Editing a two-helix minibinder against an abortive infection protein-like domain

The binder covered a mostly helical surface on the C-terminal domain of an abortive infection protein-like protein from Alphaproteobacteria. Two neighboring target helices presented a hydrophobic strip, bordered by histidines and positively charged side chains.

Target sequence: MSLEDTVKRLGLSGVDTEIRRALSQVETDPHAAAQYAANVLEATLKAYLEKKKETFNSNDTLSDLWKTASGLIGLRPVDWDNKDLKKIASGLNNIVDGIMHLRNKKSTAHGRSEEEIRNFVIKPRHARLAIHSAHTVSAYILELM

Starting binder, a minibinder of 65 residues: NDDDKDDEILIAMAEGAYLLLAFYVLGNLKDGLSEEELEKYFKKHFKPIEEFFKEFKEDKKKKKN

In silico complex, binder last:
Amino acid sequence: MSLEDTVKRLGLSGVDTEIRRALSQVETDPHAAAQYAANVLEATLKAYLEKKKETFNSNDTLSDLWKTASGLIGLRPVDWDNKDLKKIASGLNNIVDGIMHLRNKKSTAHGRSEEEIRNFVIKPRHARLAIHSAHTVSAYILELM
Amino acid sequence: NDDDKDDEILIAMAEGAYLLLAFYVLGNLKDGLSEEELEKYFKKHFKPIEEFFKEFKEDKKKKKN
């Protein structure tokens, strides 16, 4: 059963299971664990878009899926008049941006100095933050389905 | 300045996670969880946010040295 099928069929329970799997990898491979957090969020967004009968390209990135979903949900800060809802919208955007940022940094960059590599190596704390953030965003989106 | 941009993005992510977590826990998004379950959820998911900020401050001190 694919990750998308698990999230779609089980909802929060499916997300919980995949998040536990990601957490088991945090200490040995924090980059892979952070990538897995991105995959959980991507699967959740696809399930949301399918529920809303929206089309998306099989090649759409997480950023593409988020732009479509956030527009439908009304999660762009400019879409809200209520200050509390604007804060939530901004928070969700910041989480997605952070997860995308970690995914784009995948591994130690070739050609970087030793100091640059030391300053931005994905650490367990980054992966844990990404994983738990993806869980909270996915839980929120699943409740809107 | 790439390091500063990375830090800004990760800090914003952690702040966003905190705001959403607090909003979620206050029950505004979902009923069906007991107060005890919500407290456990908050403690579990807040810990990585707290750890991020604590270790971020420690890493900044080491870079200055």
């Amino acid at each position: 059963m694919s990750l998308e099928d698990t999230v779609k069929r089980l909802g929060l329970s499916g997300v919980d299971t995949e998040i536990r799997r990601a957490l088991s990898q945090v200490e040995t491979d924090p980059h892979a664990a952070a990538q897995y957090a991105a995959n959980v969020l991507e699967a959740t967004l696809k399930a949301y878009l399918e529920k809303k009968k929206e089309t998306f390209n099989s090649n759409d990135t997480l950023s593409d899926l988020w732009k479509t979903a956030s527009g439908l949900i009304g999660l762009r800060p400019v879409d809200w008049d209520n200050k509390d809802l604007k804060k939530i919208a901004s928070g969700l955007n910041n989480i997605v941006d952070g997860i995308m940022h970690l995914r784009n940094k995948k591994s130690t960059a070739h050609g970087r100095s030793e100091e640059e590599i030391r300053n931005f190596v994905i650490k367990p704390r980054h992966a844990r933050l990404a994983i738990h953030s993806a869980h909270t965003v996915s839980a929120y989106i699943l409740e809107l389905m | 300045n790439d390091d500063d941009k990375d830090d800004e993005i990760l800090i914003a992510m952690a702040e966003g996670a905190y705001l959403l977590l607090a909003f979620y826990v206050l029950g505004n998004l979902k009923d069906g969880l007991s107060e005890e379950e919500l407290e456990k959820y908050f403690k579990k998911h807040f810990k990585p946010i707290e750890e991020f900020f604590k270790e971020f401050k420690e890493d900044k001190k080491k870079k200055k040295n």

The binder's first helix lay along the strip, reaching from target H101 and K105 at one end to Y140 and E143 at the other. Its second helix ran beside target R125, R128, H132 and H135. Every structure and outcome here was computed, so the effects on binding are a model's plausible estimates, not measurements.

A script chose the edits. Each mutant was built from, and compared with, the best design so far, called the incumbent, which at first was the starting binder. Edited positions always belong to the binder.

The first mutant changed P to A at position 48, in the second helix, where the proline rested against target R128 and H132. The prediction was that this may render the binder less potent than the incumbent, so the edit was dropped. The model could not place the mutant with confidence. Alanine usually suits a helix better, but here the proline's ring, or the local backbone shape it imposed, may have helped the fit.

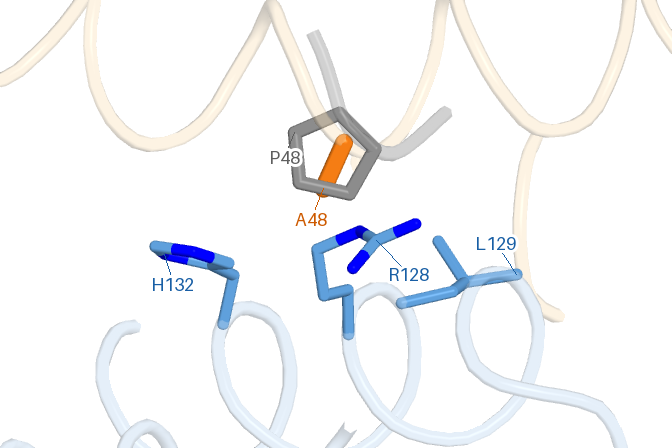
P to A at position 48 beside target R128, L129 and H132, with the old side chain gray, the new one orange and target residues blue. Dashes in these pictures mark polar contacts in a single prediction; the discussion ignores those that don't recur across predictions.

The next mutant combined K to E at position 44 with F to E at position 56, both in the second helix. K44 lay against target H132, while F56 had no lasting target contact. The pair improved predicted binding, and this mutant became the incumbent. E44 only grazed H132, but E56 formed a salt bridge with target R125. Binder F52 also settled against R125, and binder Y24 and Y41 gained contacts with target T136. Extra negative charge plausibly suited this arginine-bearing edge, though neither edit was tested alone.

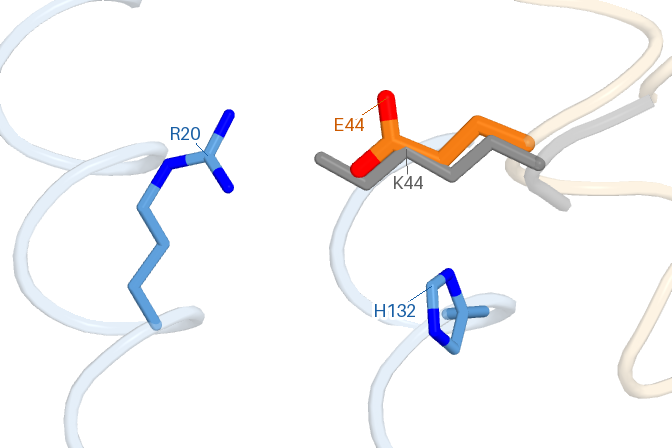
K to E at position 44, with target R20 and H132.

Then came H to F at position 45, in the second helix. The histidine sat against target H132 and H135 and hydrogen-bonded to H135. Against the incumbent, computed binding was far weaker, and the edit was discarded. No reliable bound arrangement emerged. Phenylalanine keeps a flat ring but lacks histidine's nitrogens, so losing a polar interaction was one possible cause.

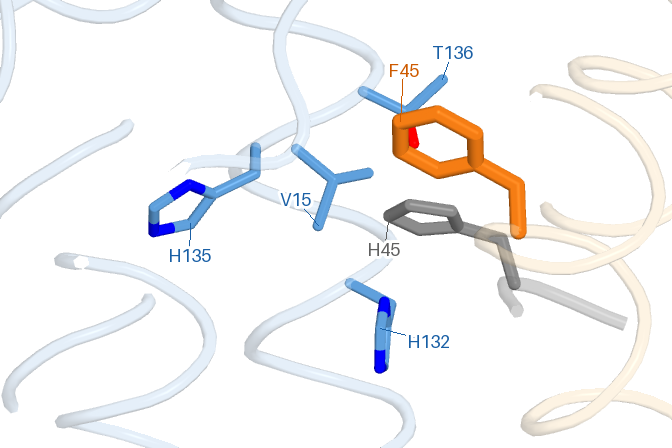
H to F at position 45, with target H132, H135 and T136.

In the first helix, M to F at position 13 replaced a side chain nestled among target G98, I99, L129 and A130. Relative to the incumbent, this seemed in the model to strongly disfavor complex formation, and methionine stayed. F13 kept those neighbors and added target I95 and S133, while binder Y41 gained a hydrogen bond to the backbone of target T136. The contacts alone did not explain the result. Perhaps a rigid ring fitted awkwardly where a flexible chain could adapt.

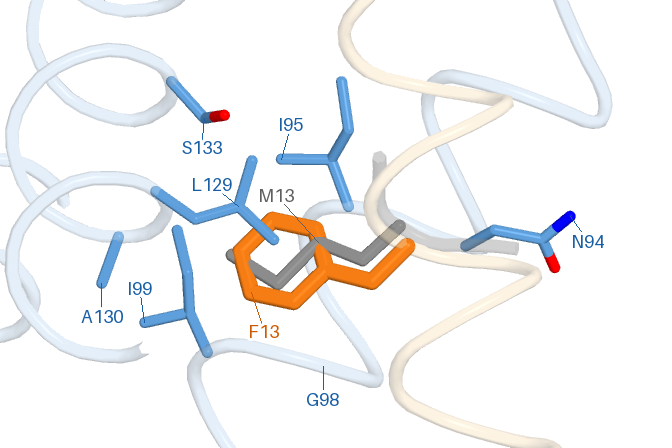
M to F at position 13, with target I95, G98, I99, L129, A130 and S133.

Another mutant carried H to Q at position 45, again replacing the ring that touched target H132 and bonded to H135. For this binder, the edit was predicted to hinder binding severely, and it was set aside. The mutant's placement was uncertain. Glutamine can donate and accept hydrogen bonds, so polarity alone appeared insufficient. The site may have needed a compact ring and polar atoms together.

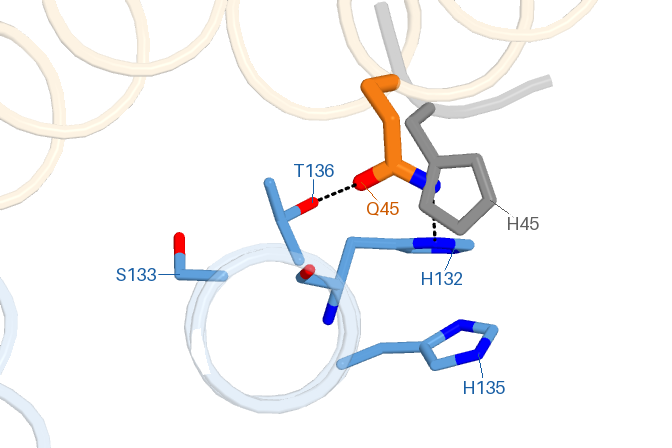
H to Q at position 45, with target H132, S133, H135 and T136.

Next was L to F at position 20, in the first helix, where leucine contacted target L92, I95, T136 and V137. The model suggested that this may render the binder more potent, and the mutant took over as incumbent. F20 kept L92, T136 and V137, and in this comparison traded I95 for target Y140. This part of the strip apparently had room for a larger hydrophobic group, with the tyrosine offering an aromatic partner.

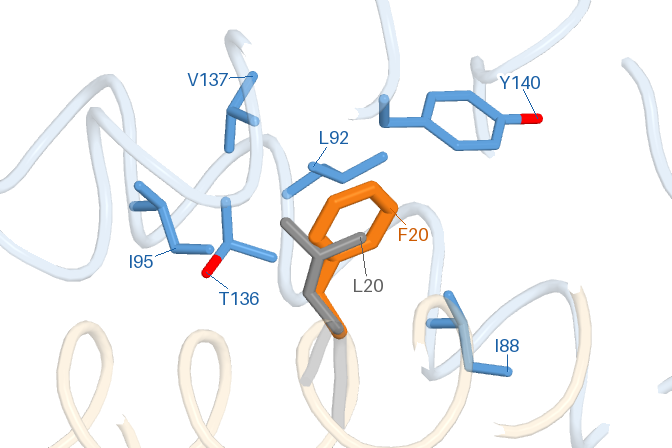
L to F at position 20, with target L92, I95, T136, V137 and Y140.

In the second helix, Y to H at position 41 altered a residue that hydrogen-bonded to target H135 and leaned on both H135 and T136. The edit weakened predicted binding and was not kept. H41 merely brushed T136 and no longer engaged H135. The shorter side chain probably could not span the distance covered by tyrosine's ring and hydroxyl.

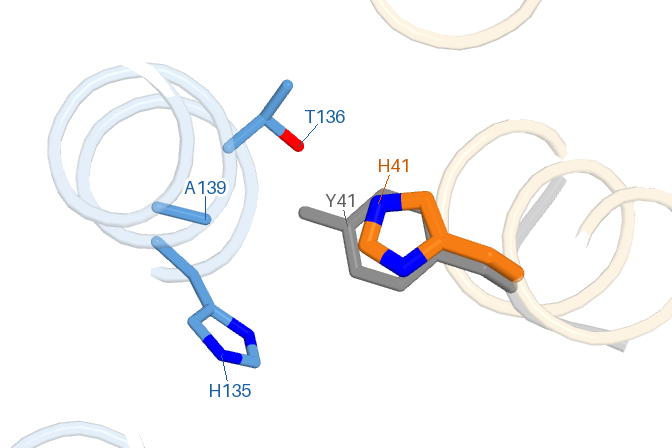
Y to H at position 41, with target H135, T136 and A139.

Two first-helix edits came together, D to N at position 6 and L to I at position 19. D6 made a hydrogen bond to target H101 and a salt bridge with K105, and touched F120. L19 lay against target K87. Compared with the incumbent, modelled binding was much weaker, and both edits were dropped. The binder shifted on the target, and neither new residue held a stable contact. Binder Y41 lost target H135, and binder H45 lost a hydrogen bond to target H132. Removing the charge at position 6 could have released that end, but the branched isoleucine could also have contributed.

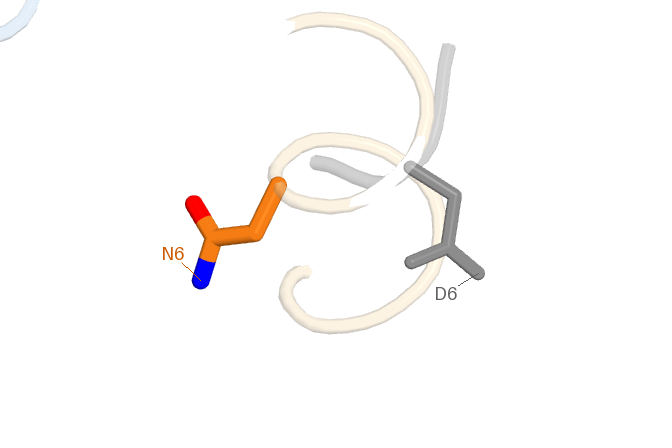
D to N at position 6, with the old binder laid onto the new pose and no target residue near enough to draw.

H to F at position 45 was then tried on the incumbent containing F20. Here the histidine touched target H132 and H135, with its hydrogen bond going to H132. The edit was computed to strongly disfavor complex formation, and the incumbent stood. This time the model did place F45, against target H132, S133 and T136, but without the hydrogen bond or the H135 contact. Binder Y41 lost its bond to H135 too, while binder Y24 left target A139 and binder P48 left target R128. The nonpolar ring seemed to unsettle its neighbors as well.

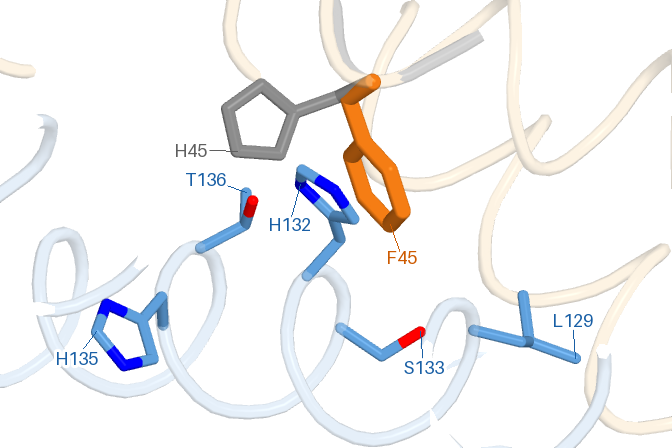
H to F at position 45, with target L129, H132, S133, H135 and T136.

The following mutant paired G to T at position 16 with H to L at position 45. G16, in the first helix, only skimmed target G91 and I95, while H45 sat against target H132 and H135 and bonded to H132. For this binder, the pair greatly hindered predicted binding and was rejected. The model found no convincing complex. Threonine added bulk close to the target and leucine removed a polar ring, and either could have been responsible.

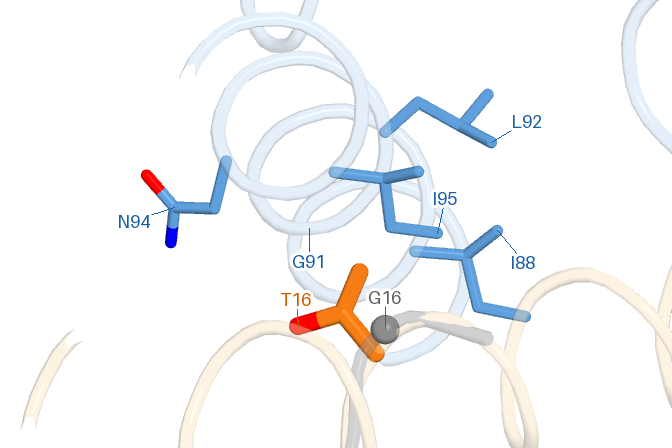
G to T at position 16, with target I88, G91, L92, N94 and I95.

G to R at position 16 came alone, at the same glycine lightly touching target G91 and I95. By the prediction, it may render the binder far less potent than the incumbent, and glycine was retained. The mutant had no dependable docking position. A glycine facing another glycine lets helices approach closely, so the sparse contact at this position probably reflected a lack of room for a side chain.

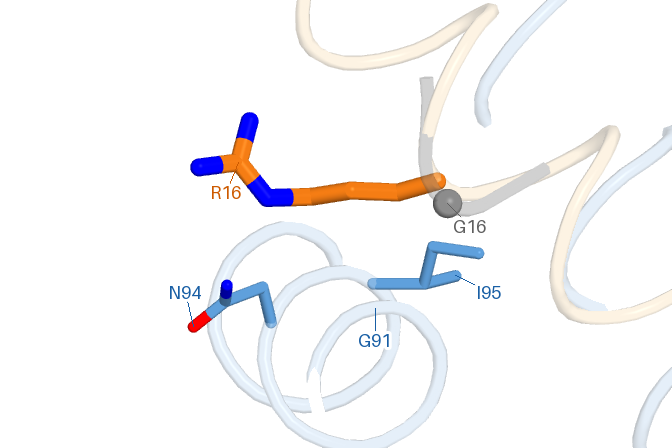
G to R at position 16, with target G91, N94 and I95.

Next, G to N at position 16 accompanied Y to A at position 41. The glycine faced target G91 and I95, and the tyrosine bonded to target H135 and rested on H135 and T136. Together the edits sharply weakened computed binding, and neither was carried forward. The binder's position was again unresolved. Crowding at position 16 would fit the earlier mutants, but so would the loss of tyrosine's reach, and the two could not be separated.

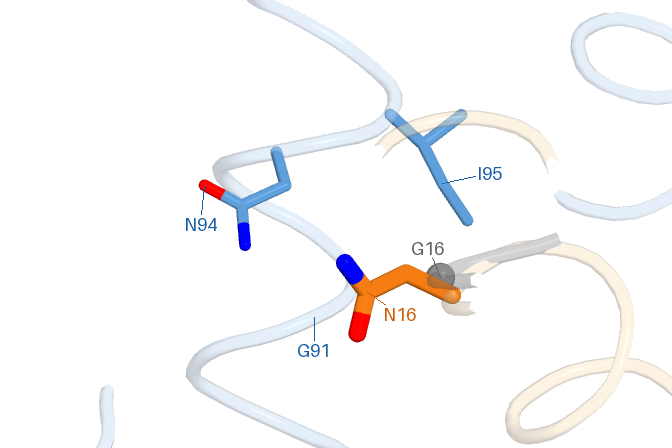
G to N at position 16, with target G91, N94 and I95.

M to I at position 13 returned to the methionine lodged among target G98, I99, L129 and A130. Against the incumbent, predicted binding was far weaker, so the edit was discarded. No trustworthy complex was obtained. Isoleucine is hydrophobic and similar in volume, but branches next to the backbone. Taken with the phenylalanine result, this suggested that the pocket favored a slender, flexible chain.

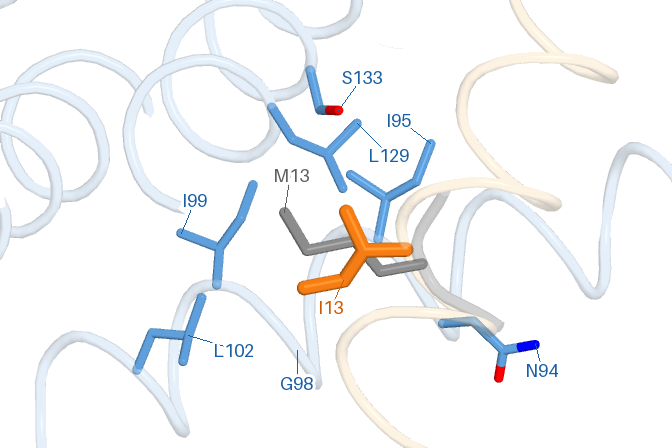
M to I at position 13, with target I95, G98, I99, L102 and L129.

One turn along the first helix, A to V at position 17 enlarged a residue that touched target I95. Relative to the incumbent, this appeared in the model to disfavor complex formation heavily, and alanine stayed. V17 kept I95 and reached target S133, and binder E55 gained a salt bridge with target R128. However, binder Y41 lost its hold on target H135, and binder Y24 lost target A139. Even modest extra bulk may have wedged the surfaces apart.

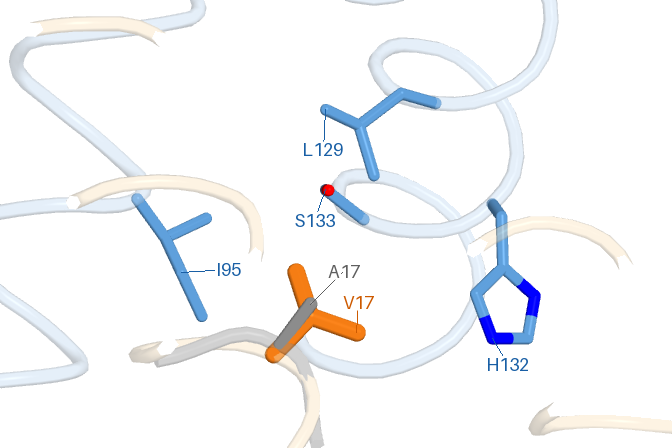
A to V at position 17, with target I95, L129, H132 and S133.

Another mutant joined Y to Q at position 41 with H to D at position 45. Y41 touched target H135 and T136, and H45 touched target H132 and H135, with hydrogen bonds to H135 and H132 respectively. For this binder, the combination was expected to hinder binding, and it was dropped. Neither replacement kept a consistent target contact, suggesting that polar groups could not stand in for the rings. The contacts did not reveal why the decline was milder than in the other mutants at position 45.

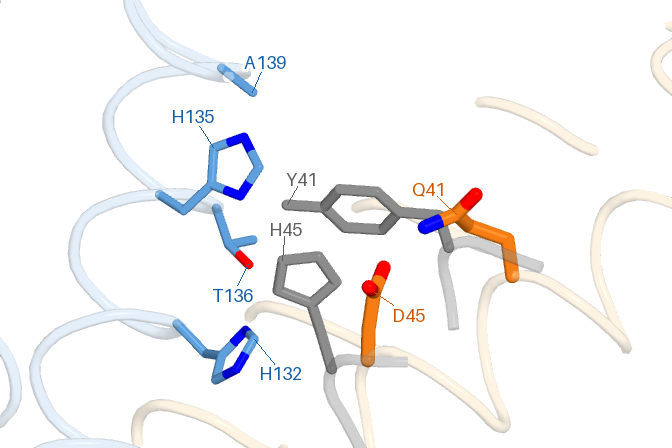
Y to Q at position 41 and H to D at position 45, with target H132, H135, T136 and A139.

In the loop between the binder's helices, L to K at position 33 changed a residue with no regular target contact. The computation indicated that this may render the binder more potent, and the mutant became the incumbent. K33 made only glancing contact with target E143. Elsewhere, binder F23 gained target L75 and W80, and binder L26 also reached W80. Attraction to the glutamate, or a small adjustment of the loop, may have seated this end better, but any effect appeared largely indirect.

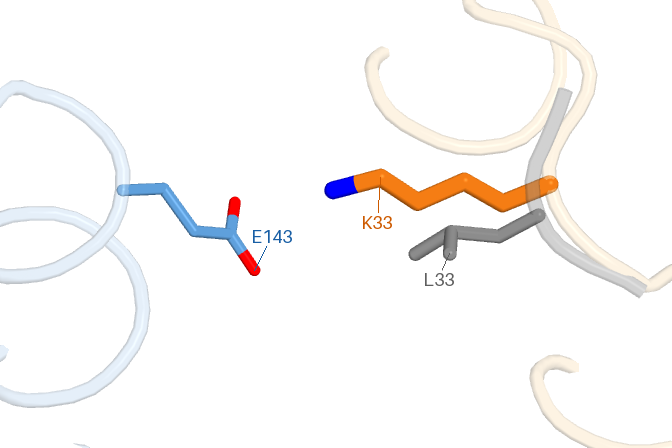
L to K at position 33, with target E143.

Y to H at position 41 and H to F at position 45 were then combined. In this incumbent, Y41 touched and hydrogen-bonded to target H135 and T136, while H45 bonded to target H132 and lay against H132 and H135. The pair greatly weakened modelled binding and was rejected. H41 kept only a hydrogen bond to T136, and F45 sat against H132, S133 and T136. Neither engaged H135, echoing what each edit had done separately.

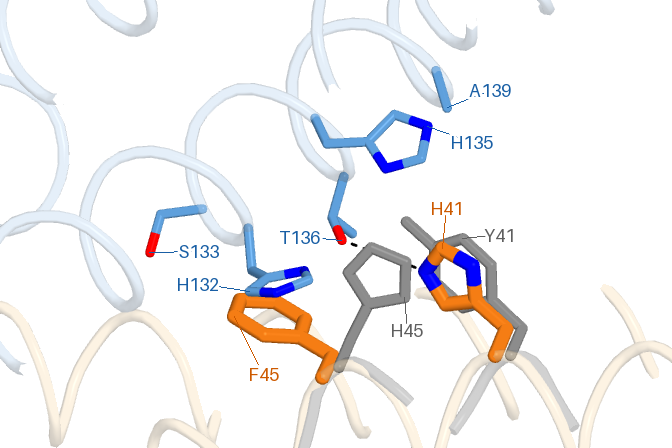
Y to H at position 41 and H to F at position 45, with target H132, S133, H135, T136 and A139.

E to K at position 8 reversed the charge of a first-helix residue that had no persistent target contact. Against the incumbent, predicted binding was about equivalent, and the edit was not adopted. K8 likewise stayed clear of the target, which probably explained the tolerance. At the far end, binder F23, L26 and K30 lost contacts with target L75, W80 and D79 respectively, hinting that these outlying interactions came and went at little cost.

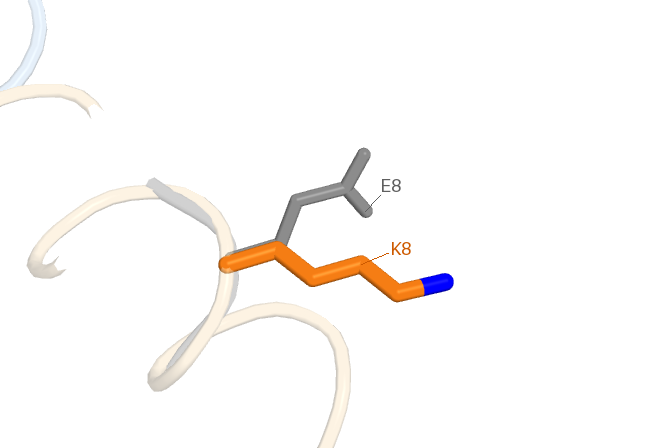
E to K at position 8, with no target residue near enough to draw.

Y to I at position 24 came with K to N at position 30, both in the first helix. Y24 spread across target T136, A139, Y140 and E143 and hydrogen-bonded to E143. K30 touched target V78 and formed a salt bridge with D79. Relative to the incumbent, the pair was predicted to disfavor complex formation, and it was not kept. I24 retained only T136, and N30 had no firm partner. Binder L19 and F23 gained target I88 and L85 respectively, but contacts with target L75 and W80 disappeared, as did binder Y41's bond to target H135. Losing tyrosine's broad, hydroxyl-tipped ring was a plausible cause, though neither edit was isolated.

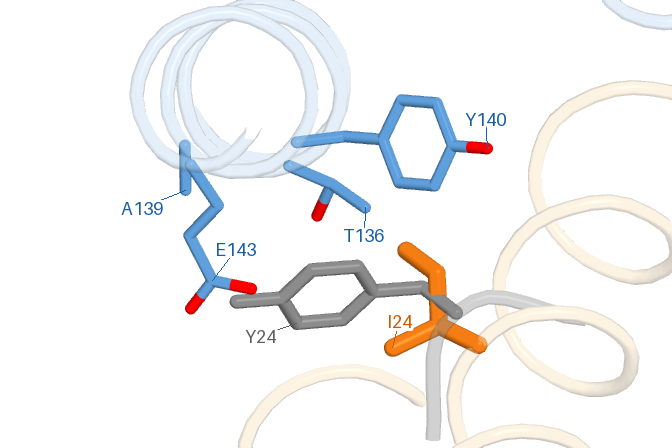
Y to I at position 24, with target T136, A139, Y140 and E143.

The best design overall carried L to F at position 20, L to K at position 33, K to E at position 44 and F to E at position 56. Its predicted binding was far better than the starting binder's, and its interface was modelled with confidence.

Final binder: NDDDKDDEILIAMAEGAYLFLAFYVLGNLKDGKSEEELEKYFKEHFKPIEEFFKEEKEDKKKKKN

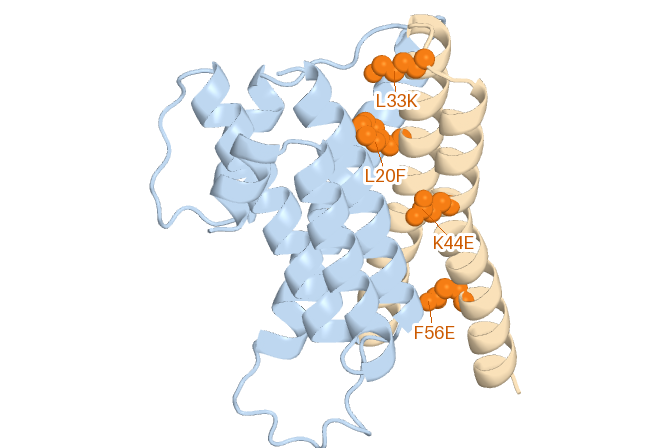
The whole final complex, with the target pale blue, the binder pale orange and side chains that differ from the start as orange spheres.

Along the target's hydrophobic strip, the predictions favored side chains matched to the available space: flexible methionine at binder position 13, glycine at 16, alanine at 17 and phenylalanine at 20, near target Y140. They disfavored rigid or branched replacements at 13 and added bulk at 16 and 17. Beside target H132, H135 and T136, they favored the polar rings of binder Y41 and H45, with P48 nearby, and every replacement tried at these positions came out worse.

At the margins, the predictions favored complementary charge, with acidic binder residues at 51, 55, 56 and 59 facing target R128, R125 and K123, and lysine at 33 near target E143. Of these, only position 33 was tested alone. Binder D6 against target H101 and K105, and binder Y24 against target E143, also looked worth preserving, although that evidence came from paired edits.